# Editing a nanobody against a Saccharolobus sugar phosphate isomerase/epimerase family protein

A phenylalanine sits on a strand of the target, flanked by valines and a glycine, close to a leucine-rich helix. The target is a sugar phosphate isomerase/epimerase family protein from Saccharolobus, possibly just one domain of it, and the binder is a nanobody. No design here has been made or assayed: all structures and binding effects are computed.

Target sequence: METHDSLAKKDNLIKLINRLGENVGFVYDPVNIIFAGNSHEEVYPLISKRILQVHVKDFINRDNKREFVEPGKGIVPLEKIIGDLKNDNYGYYISVEW

Starting nanobody: QVQLQESGGGLVQAGGSLRLSCAASRSIDNAKKLNWYRQPPGMQRELVATIRRSGDITYADSVKGRFTISRDRARNTVYLQMNSLKPEDTGVYYCNALILVEEFGLGIFYWGQGTQVTVSS

Computed backbone of the complex, before any changes:
């Protein structure tokens, strides 16, 4: 269930994106999206046409800390993310880190 | 939103020097990276020089020792001093800033419009 603060945050993201000119691209880092309290499903559709770099990382929650792990072994929905990139014919830079 | 405007390009003979400027419409002190890229005729855009927020600077091997990136925080301006120019340095030079929007976890690349540098032999 979306809260009032969640709806306001989504509106602010849309306003930011709508104000950006054509000479702007995005670095999409799903880990940073999650760490900021957002999801791939909330953010990706808004920026997908303008992504110029993708960073692939993964993590788990252990002892109230986030621990980076081998991609595919954590909680980042990488299959969905890579699938969406493929469906959109993403052809720019992808960086894999662990 | 940040707007970047390059200037200082032009025609110069090999061995000459040019200084490119990139003026930002507002403060870029919080940029994670400030970059110069170039696009040679018929080629892909390539990274030339970077200043990171930490102050660390790196250069492409092809320009190391000849080019110097710097910034003037008071003027919101990034510079590229280009010495000992070669015909191979010909291209459109672009200023670029990577700014993180922490609230959303997004990185935004802001690009300038570019300035032409032509080095004749």
């Amino acid at each position: 269930m979306e809260t009032h603060d969640s709806l306001a945050k989504k509106d602010n993201l849309i306003k930011l994106i709508n104000r950006l000119g054509e000479n702007v691209g995005f670095v999409y880092d799903p880990v940073n999206i999650i760490f900021a309290g957002n999801s791939h499903e909330e953010v990706y559709p808004l920026i997908s046409k303008r992504i110029l770099q993708v960073h692939v990382k993964d993590f788990i929650n252990r002892d109230n800390k986030r621990e980076f792990v081998e991609p595919g072994k954590g909680i980042v929905p990488l299959e969905k993310i890579i699938g969406d990139l493929k469906n959109d014919n993403y052809g720019y830079y992808i960086s894999v880190e662990w | 939103q940040v707007q970047l405007q390059e200037s200082g390009g032009g025609l110069v003979q090999a061995g000459g020097s040019l200084r490119l400027s990139c003026a930002a419409s507002r403060s870029i002190d919080n940029a994670k990276k400030l970059n110069w890229y170039r696009q040679p005729p018929g080629m892909q855009r390539e990274l030339v020089a970077t200043i990171r927020r930490s102050g660390d600077i790196t250069y492409a091997d092809s320009v190391k020792g000849r080019f110097t990136i710097s910034r003037d925080r008071a003027r919101n301006t990034v510079y590229l001093q280009m010495n000992s120019l070669k015909p191979e340095d010909t291209g459109v030079y672009y200023c670029n800033a990577l700014i993180l929007v922490e609230e959303f976890g997004l990185g935004i690349f802001y690009w300038g419009q570019g300035t032409q540098v032509t080095v004749s032999s």

Numbering runs sequentially along each chain. The nanobody's CDR3 loop initially lies along target Gly25 to Val27, joined by backbone hydrogen bonds, and reaches the helix bearing target Leu16 and Leu20. Each step edits the incumbent, the best design so far, and is judged against it. All edits are to the binder, in CDR3 unless noted.

## Step 1: Gly105→Ile

What happens when glycine gains a branched side chain?

Prediction: The edit is computed to be strongly unfavorable. Gly105 only grazes target Asp29, Asn32, Ile33 and Ala36. With isoleucine, no reliable complex emerges, so there are no new contacts to explain the loss.

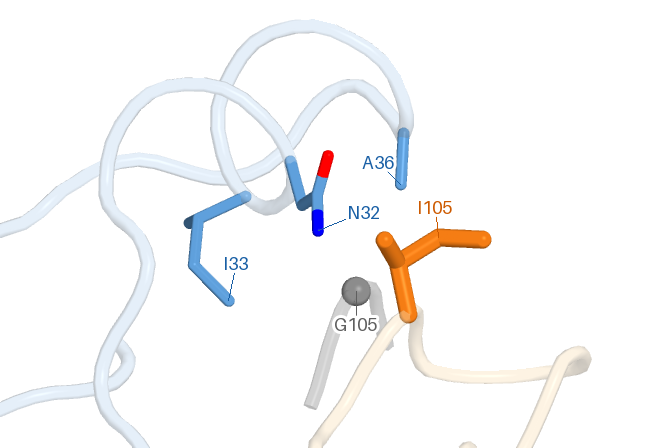
Gly105→Ile near target Asn32, Ile33 and Ala36, with the old side chain gray, the new one orange and target residues blue. Each close-up shows one of several predicted models, with close polar atoms joined by dashes; the text goes by what most predictions agree on, which may be fewer bonds.

## Step 2: Phe104→Asp

How does a charge fare in place of a ring?

Prediction: Computed binding is about unchanged, and the incumbent stays. Phe104 rests against target Lys9, Asn12, Leu13 and Leu16, whereas aspartate merely brushes target Asn32. New hydrogen bonds, from binder Lys33 to target Gln53 and from binder Arg45 to target Tyr92, may compensate.

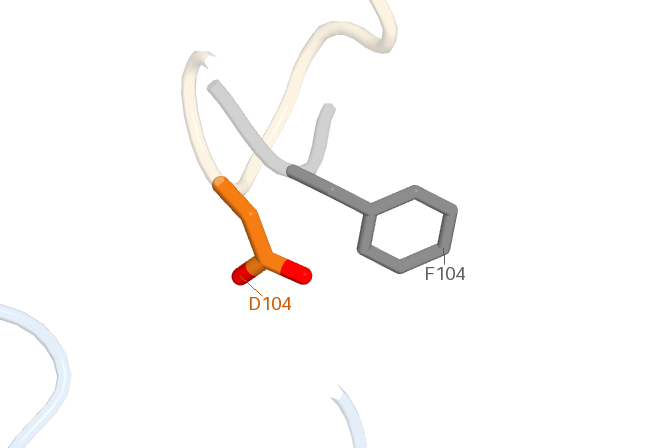
Phe104→Asp, with the old binder laid onto the new pose and no target residue close enough to draw.

## Step 3: Ile108→Asp

What does aspartate do at this position?

Prediction: It is predicted to weaken binding severely. Ile108 nestles among target Leu20, Val24 and Phe26, and the variant cannot be placed dependably. Burying a carboxylate among such oily groups probably costs too much.

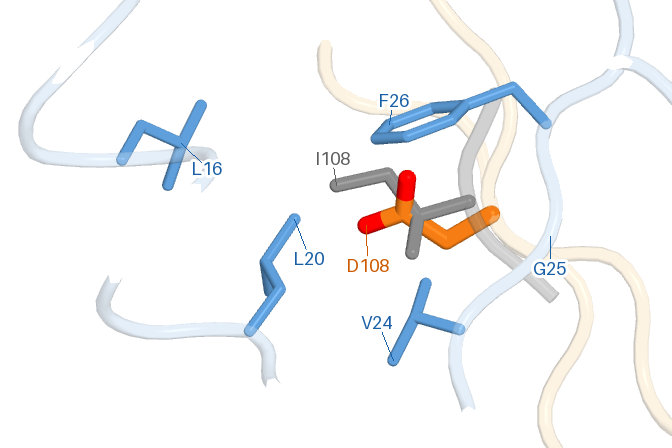
Ile108→Asp beside target Leu20, Val24 and Phe26.

## Step 4: Val101→Asn/Ile108→Ser

How do uncharged polar replacements fare?

Prediction: The pair is computed to be unfavorable. Asn101 keeps valine's contact with target Leu16, but Ser108 only skims the patch that isoleucine fills. Lost hydrophobic burial is a likely cause, though neither edit is tested alone.

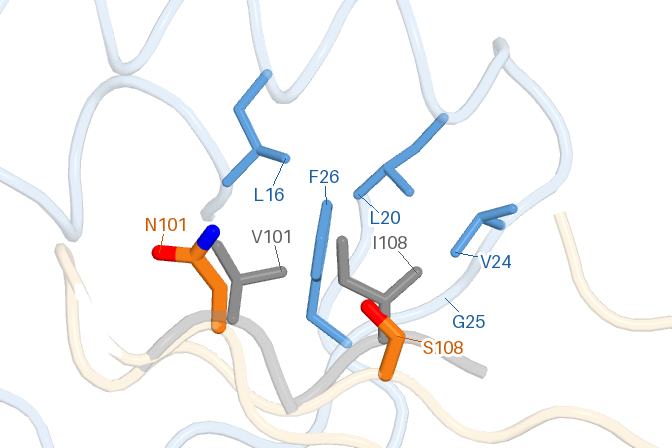
Val101→Asn/Ile108→Ser with target Leu16, Leu20, Val24 and Phe26.

## Step 5: Ile108→Thr/Tyr110→Gly

What follows from shrinking both side chains?

Prediction: Together they are predicted to weaken binding greatly. Thr108 holds only target Phe26, and Gly110 loses tyrosine's contacts with target Leu20 and Val24. Binder framework residues Trp111 and Gly112 also lose contacts with target Asn23, suggesting that this end loosens.

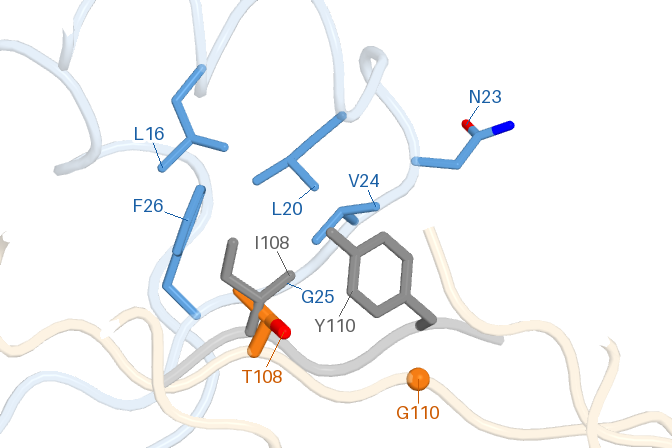
Ile108→Thr/Tyr110→Gly with target Leu20, Asn23, Val24 and Phe26.

## Step 6: Phe109→Ser/Tyr110→Phe

What if one ring goes and its neighbor sheds a hydroxyl?

Prediction: The computed effect is unfavorable. Phe109 covers target Val27 and Gln53 and bonds backbone to backbone with target Gly25; serine retains just a faint touch on Val27. Phe110 leaves target Leu20 and Val24, and binder Trp111 releases target Asn23. The strand pairing appears to fray.

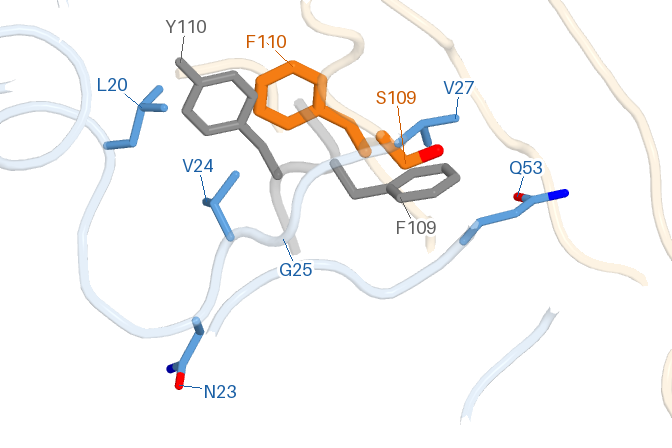
Phe109→Ser/Tyr110→Phe with target Leu20, Val24, Gly25, Val27 and Gln53.

## Step 7: Glu103→Trp/Gly107→Ile

How does added hydrophobic bulk fare?

Prediction: This combination is computed to be highly unfavorable. In the incumbent, Glu103 makes a backbone hydrogen bond to target Lys9, and Gly107 pairs with the backbone of target Val27. The variant has no trustworthy placement, and either edit could be responsible.

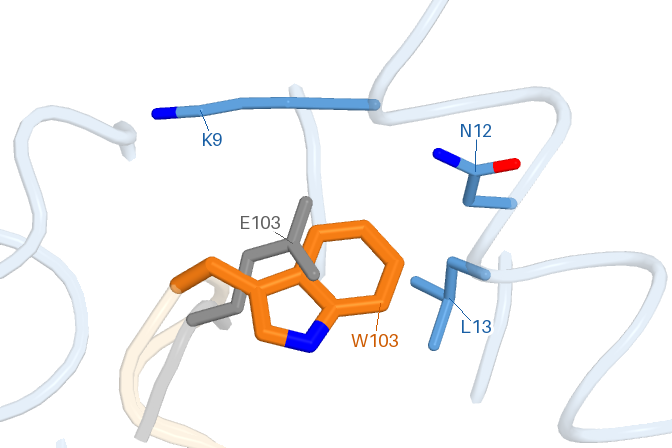
Glu103→Trp near target Lys9, Asn12 and Leu13.

## Step 8: Phe104→Met

Can methionine stand in for phenylalanine?

Prediction: The swap is predicted to weaken binding sharply. No convincing complex replaces the one with Phe104 against the target helix. Since aspartate is tolerated here, losing the ring cannot by itself explain this.

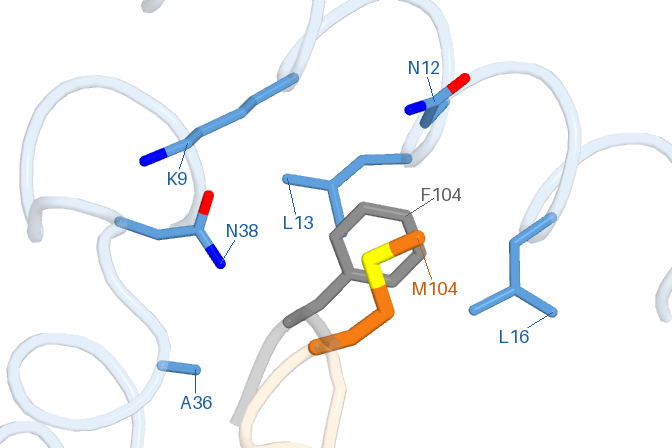
Phe104→Met near target Lys9, Asn12, Leu13 and Leu16.

## Step 9: Phe104→Leu/Leu106→Ala

What do smaller nonpolar residues offer?

Prediction: These edits are predicted to weaken binding. Leu104 moves to target Ile17, Phe26 and Val43, partly taking over from Leu106, which contacts target Phe26, Ile33 and Val43 in the incumbent. Ala106 makes only slight contact, and binder Phe109 loses its bond to target Gly25. The loop seems to rearrange at the expense of strand pairing.

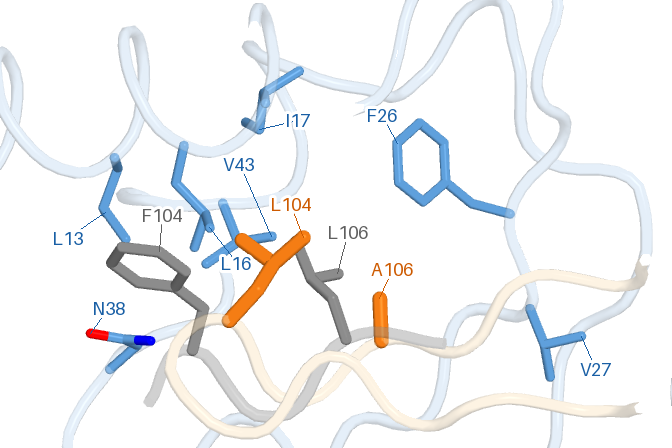
Phe104→Leu/Leu106→Ala with target Leu13, Ile17, Phe26 and Val43.

## Step 10: Gly107→Val

What does valine do in glycine's place?

Prediction: Valine is computed to be unfavorable. It preserves the backbone bond to target Val27 and adds packing there, while binder Gly112 loses its bond to target Asn23. The local contacts do not explain the decline.

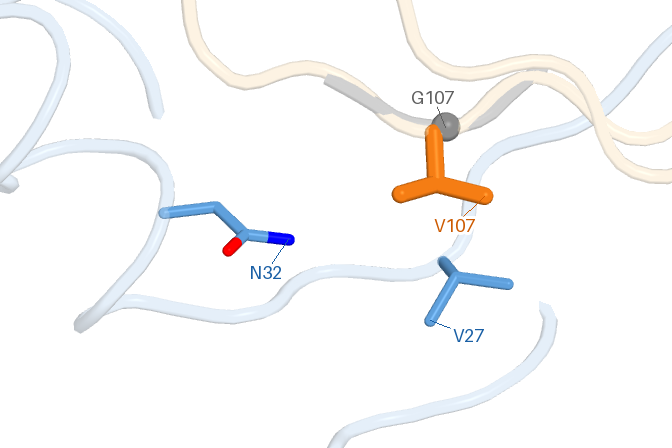
Gly107→Val beside target Val27 and Asn32.

## Step 11: Phe109→Gln

How does an amide compare with the ring?

Prediction: Glutamine is predicted to weaken binding. It keeps the bond to target Gly25 and the contact with target Val27, but no longer lies against target Gln53. A broad, flat ring probably covers these strands better.

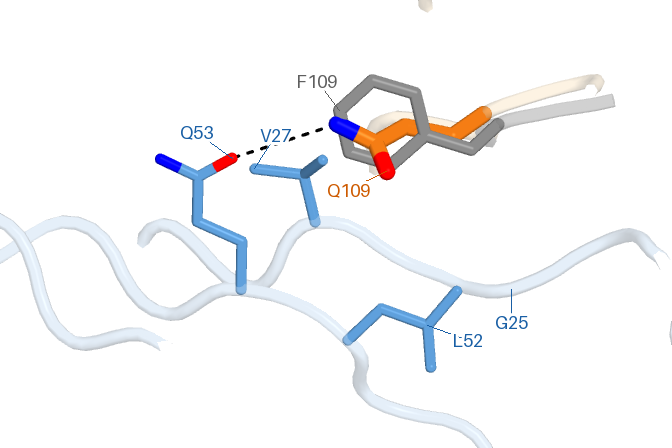
Phe109→Gln with target Gly25, Val27, Leu52 and Gln53.

## Step 12: Gly107→Gln

What does glutamine do in glycine's place?

Prediction: It is predicted to strengthen binding, and this design becomes the incumbent. Like valine, Gln107 keeps the backbone bond and leans on target Val27. Binder Phe104 also gains a backbone bond to target Asn38. Glutamine may fit better because it does not branch next to the backbone.

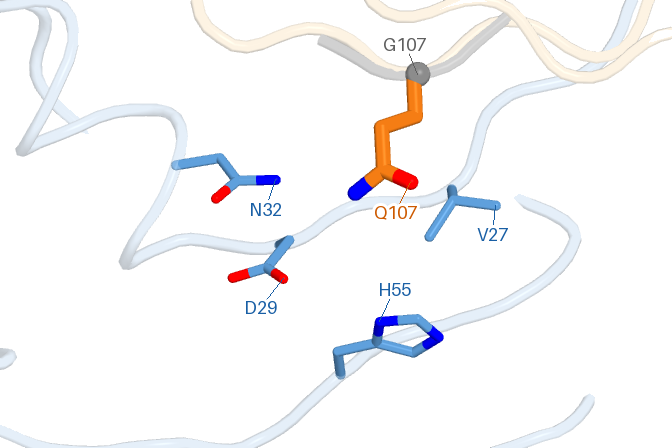
Gly107→Gln with target Val27, Asp29, Asn32 and His55.

## Step 13: Lys33→Glu/Gly105→Arg

What comes of reversing a CDR1 charge and adding arginine in CDR3?

Prediction: The computed effect is roughly neutral, so neither edit is kept. Glu33 bonds to target Gln53, where lysine has no lasting contact, and Arg105 lies against target Asn32 and Phe35. Binder Val101 and Phe104 lose contact with target Leu16 and Lys9, respectively, perhaps offsetting those gains.

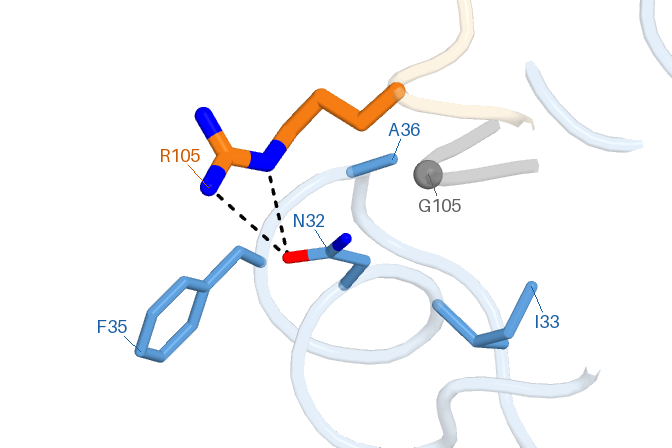
Gly105→Arg with target Asn32, Ile33, Phe35 and Ala36.

## Step 14: Phe104→Pro/Gly105→Arg

How does arginine fare beside proline?

Prediction: This pairing is computed to be unfavorable. Arg105 meets target Asn32 and Ala36, but Pro104 keeps only target Leu13 from phenylalanine's helix contacts and loses the bond to target Asn38. Reduced helix coverage may matter in this particular loop.

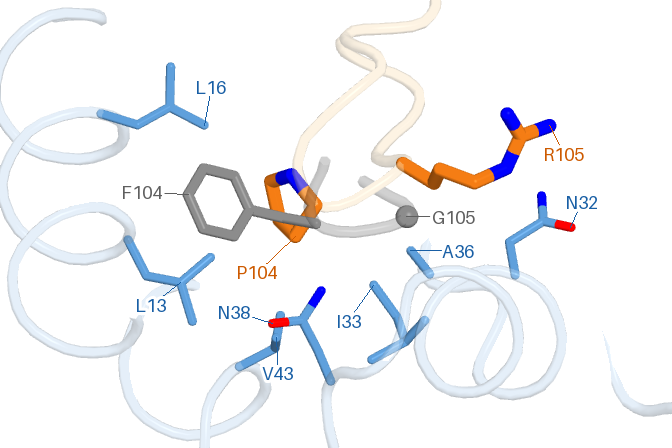
Phe104→Pro/Gly105→Arg with target Leu13, Leu16, Asn32 and Ala36.

## Step 15: Gly105→Tyr/Tyr110→Pro

What if the loop gains one tyrosine and trades another for proline?

Prediction: The pair is predicted to strengthen binding, and both edits enter the incumbent. Tyr105 just grazes target Asn32, while Pro110 gives up tyrosine's packing and skims target Asn23 and Val24. Elsewhere, binder Lys33, Arg45 and Leu106 engage target Gln53, Tyr92 and Leu16, respectively. The benefit may be indirect, arising from a stiffer, reseated loop.

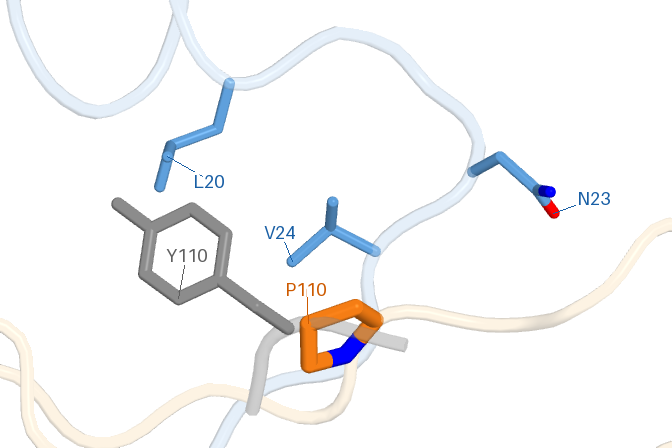
Tyr110→Pro beside target Leu20, Asn23 and Val24.

## Step 16: Tyr105→Leu/Pro110→Ala

How do leucine and alanine compare at these positions?

Prediction: They are computed to be strongly unfavorable. Leu105 touches more than tyrosine does, reaching target Asn32, Phe35 and Ala36, while Ala110 only brushes target Asn23. However, the contacts just gained by binder Lys33, Arg45 and Leu106 vanish, suggesting that overall seating outweighs local packing.

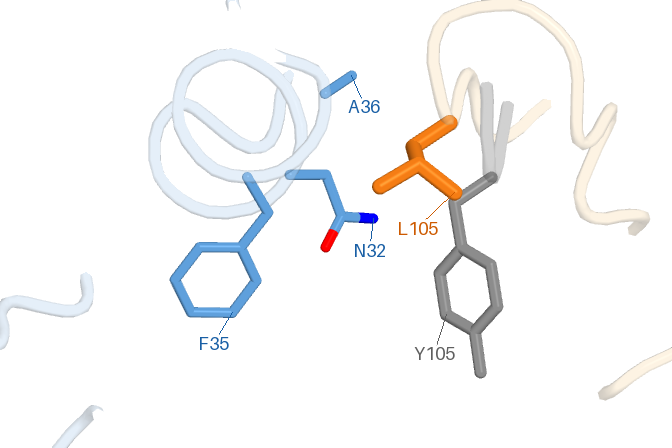
Tyr105→Leu with target Asn32, Phe35 and Ala36.

## Step 17: Phe104→Tyr/Ile108→Ser

What do hydroxyl groups bring here?

Prediction: The edits are predicted to weaken binding drastically. The incumbent's Phe104 contacts target Asn12, Leu13, Leu16 and Ala36, and its Ile108 covers target Leu20, Val24 and Phe26. The variant yields no credible complex. Serine may again underfill that patch, though tyrosine could contribute.

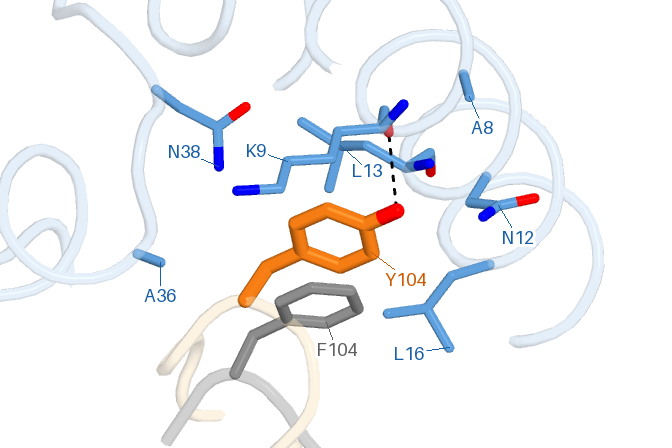
Phe104→Tyr near target Asn12, Leu13, Leu16 and Ala36.

## Step 18: Lys33→Glu/Phe104→Pro

How do the CDR1 charge reversal and this proline fare together?

Prediction: The combination is computed to be favorable, and both edits are kept. Glu33 preserves lysine's bond to target Gln53. Pro104 gives up target Ala36 but holds Asn12, Leu13 and Leu16, and binder Val101 regains target Leu16. Proline may suit this version of the loop better than that of step 14, although neither edit is isolated.

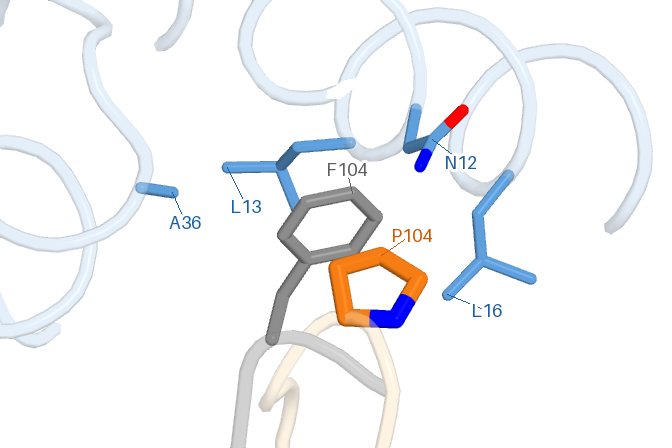
Phe104→Pro with target Asn12, Leu13, Leu16 and Ala36.

## What this target wants

The best design carries Lys33→Glu/Phe104→Pro/Gly105→Tyr/Gly107→Gln/Tyr110→Pro. It is predicted to bind far more strongly than the starting nanobody, with a confidently modelled interface.

Final nanobody: QVQLQESGGGLVQAGGSLRLSCAASRSIDNAKELNWYRQPPGMQRELVATIRRSGDITYADSVKGRFTISRDRARNTVYLQMNSLKPEDTGVYYCNALILVEEPYLQIFPWGQGTQVTVSS

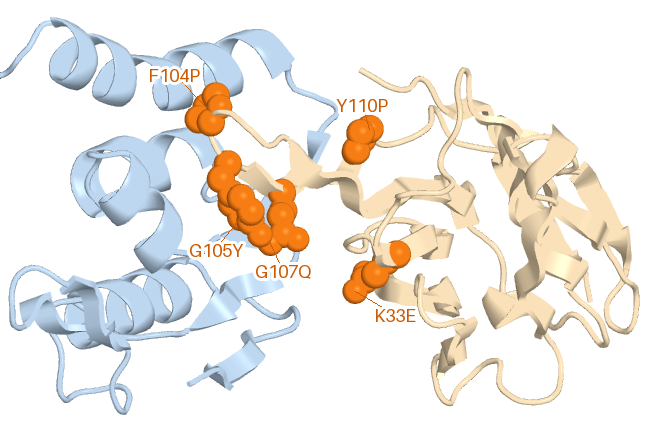
The whole final complex, with the target pale blue, the binder pale orange and side chains that differ from the start as orange spheres.

The predictions favor a binder that pairs backbones with the target, through binder positions 107, 109 and 111 opposite target Val27, Gly25 and Asn23. They favor hydrophobic side chains alongside: Ile108 against target Leu20, Val24 and Phe26, Leu106 against target Leu13, Leu16 and Phe26, and an aromatic Phe109 reaching target Gln53. Glutamine is preferred at binder position 107.

Binder Val101 and Pro104 cover the target helix, while binder Glu33 and Arg45 add hydrogen bonds to target Gln53 and Tyr92. Pro104, Tyr105 and Pro110 may help shape the loop, but each is favored only in combination with another edit.

In the binder, the predictions argue against small polar or charged residues at 108, losing the ring at 109, methionine at 104, and branching next to the backbone at 105 or 107. Extra local contact is not enough to improve predicted binding, particularly when contacts elsewhere are lost.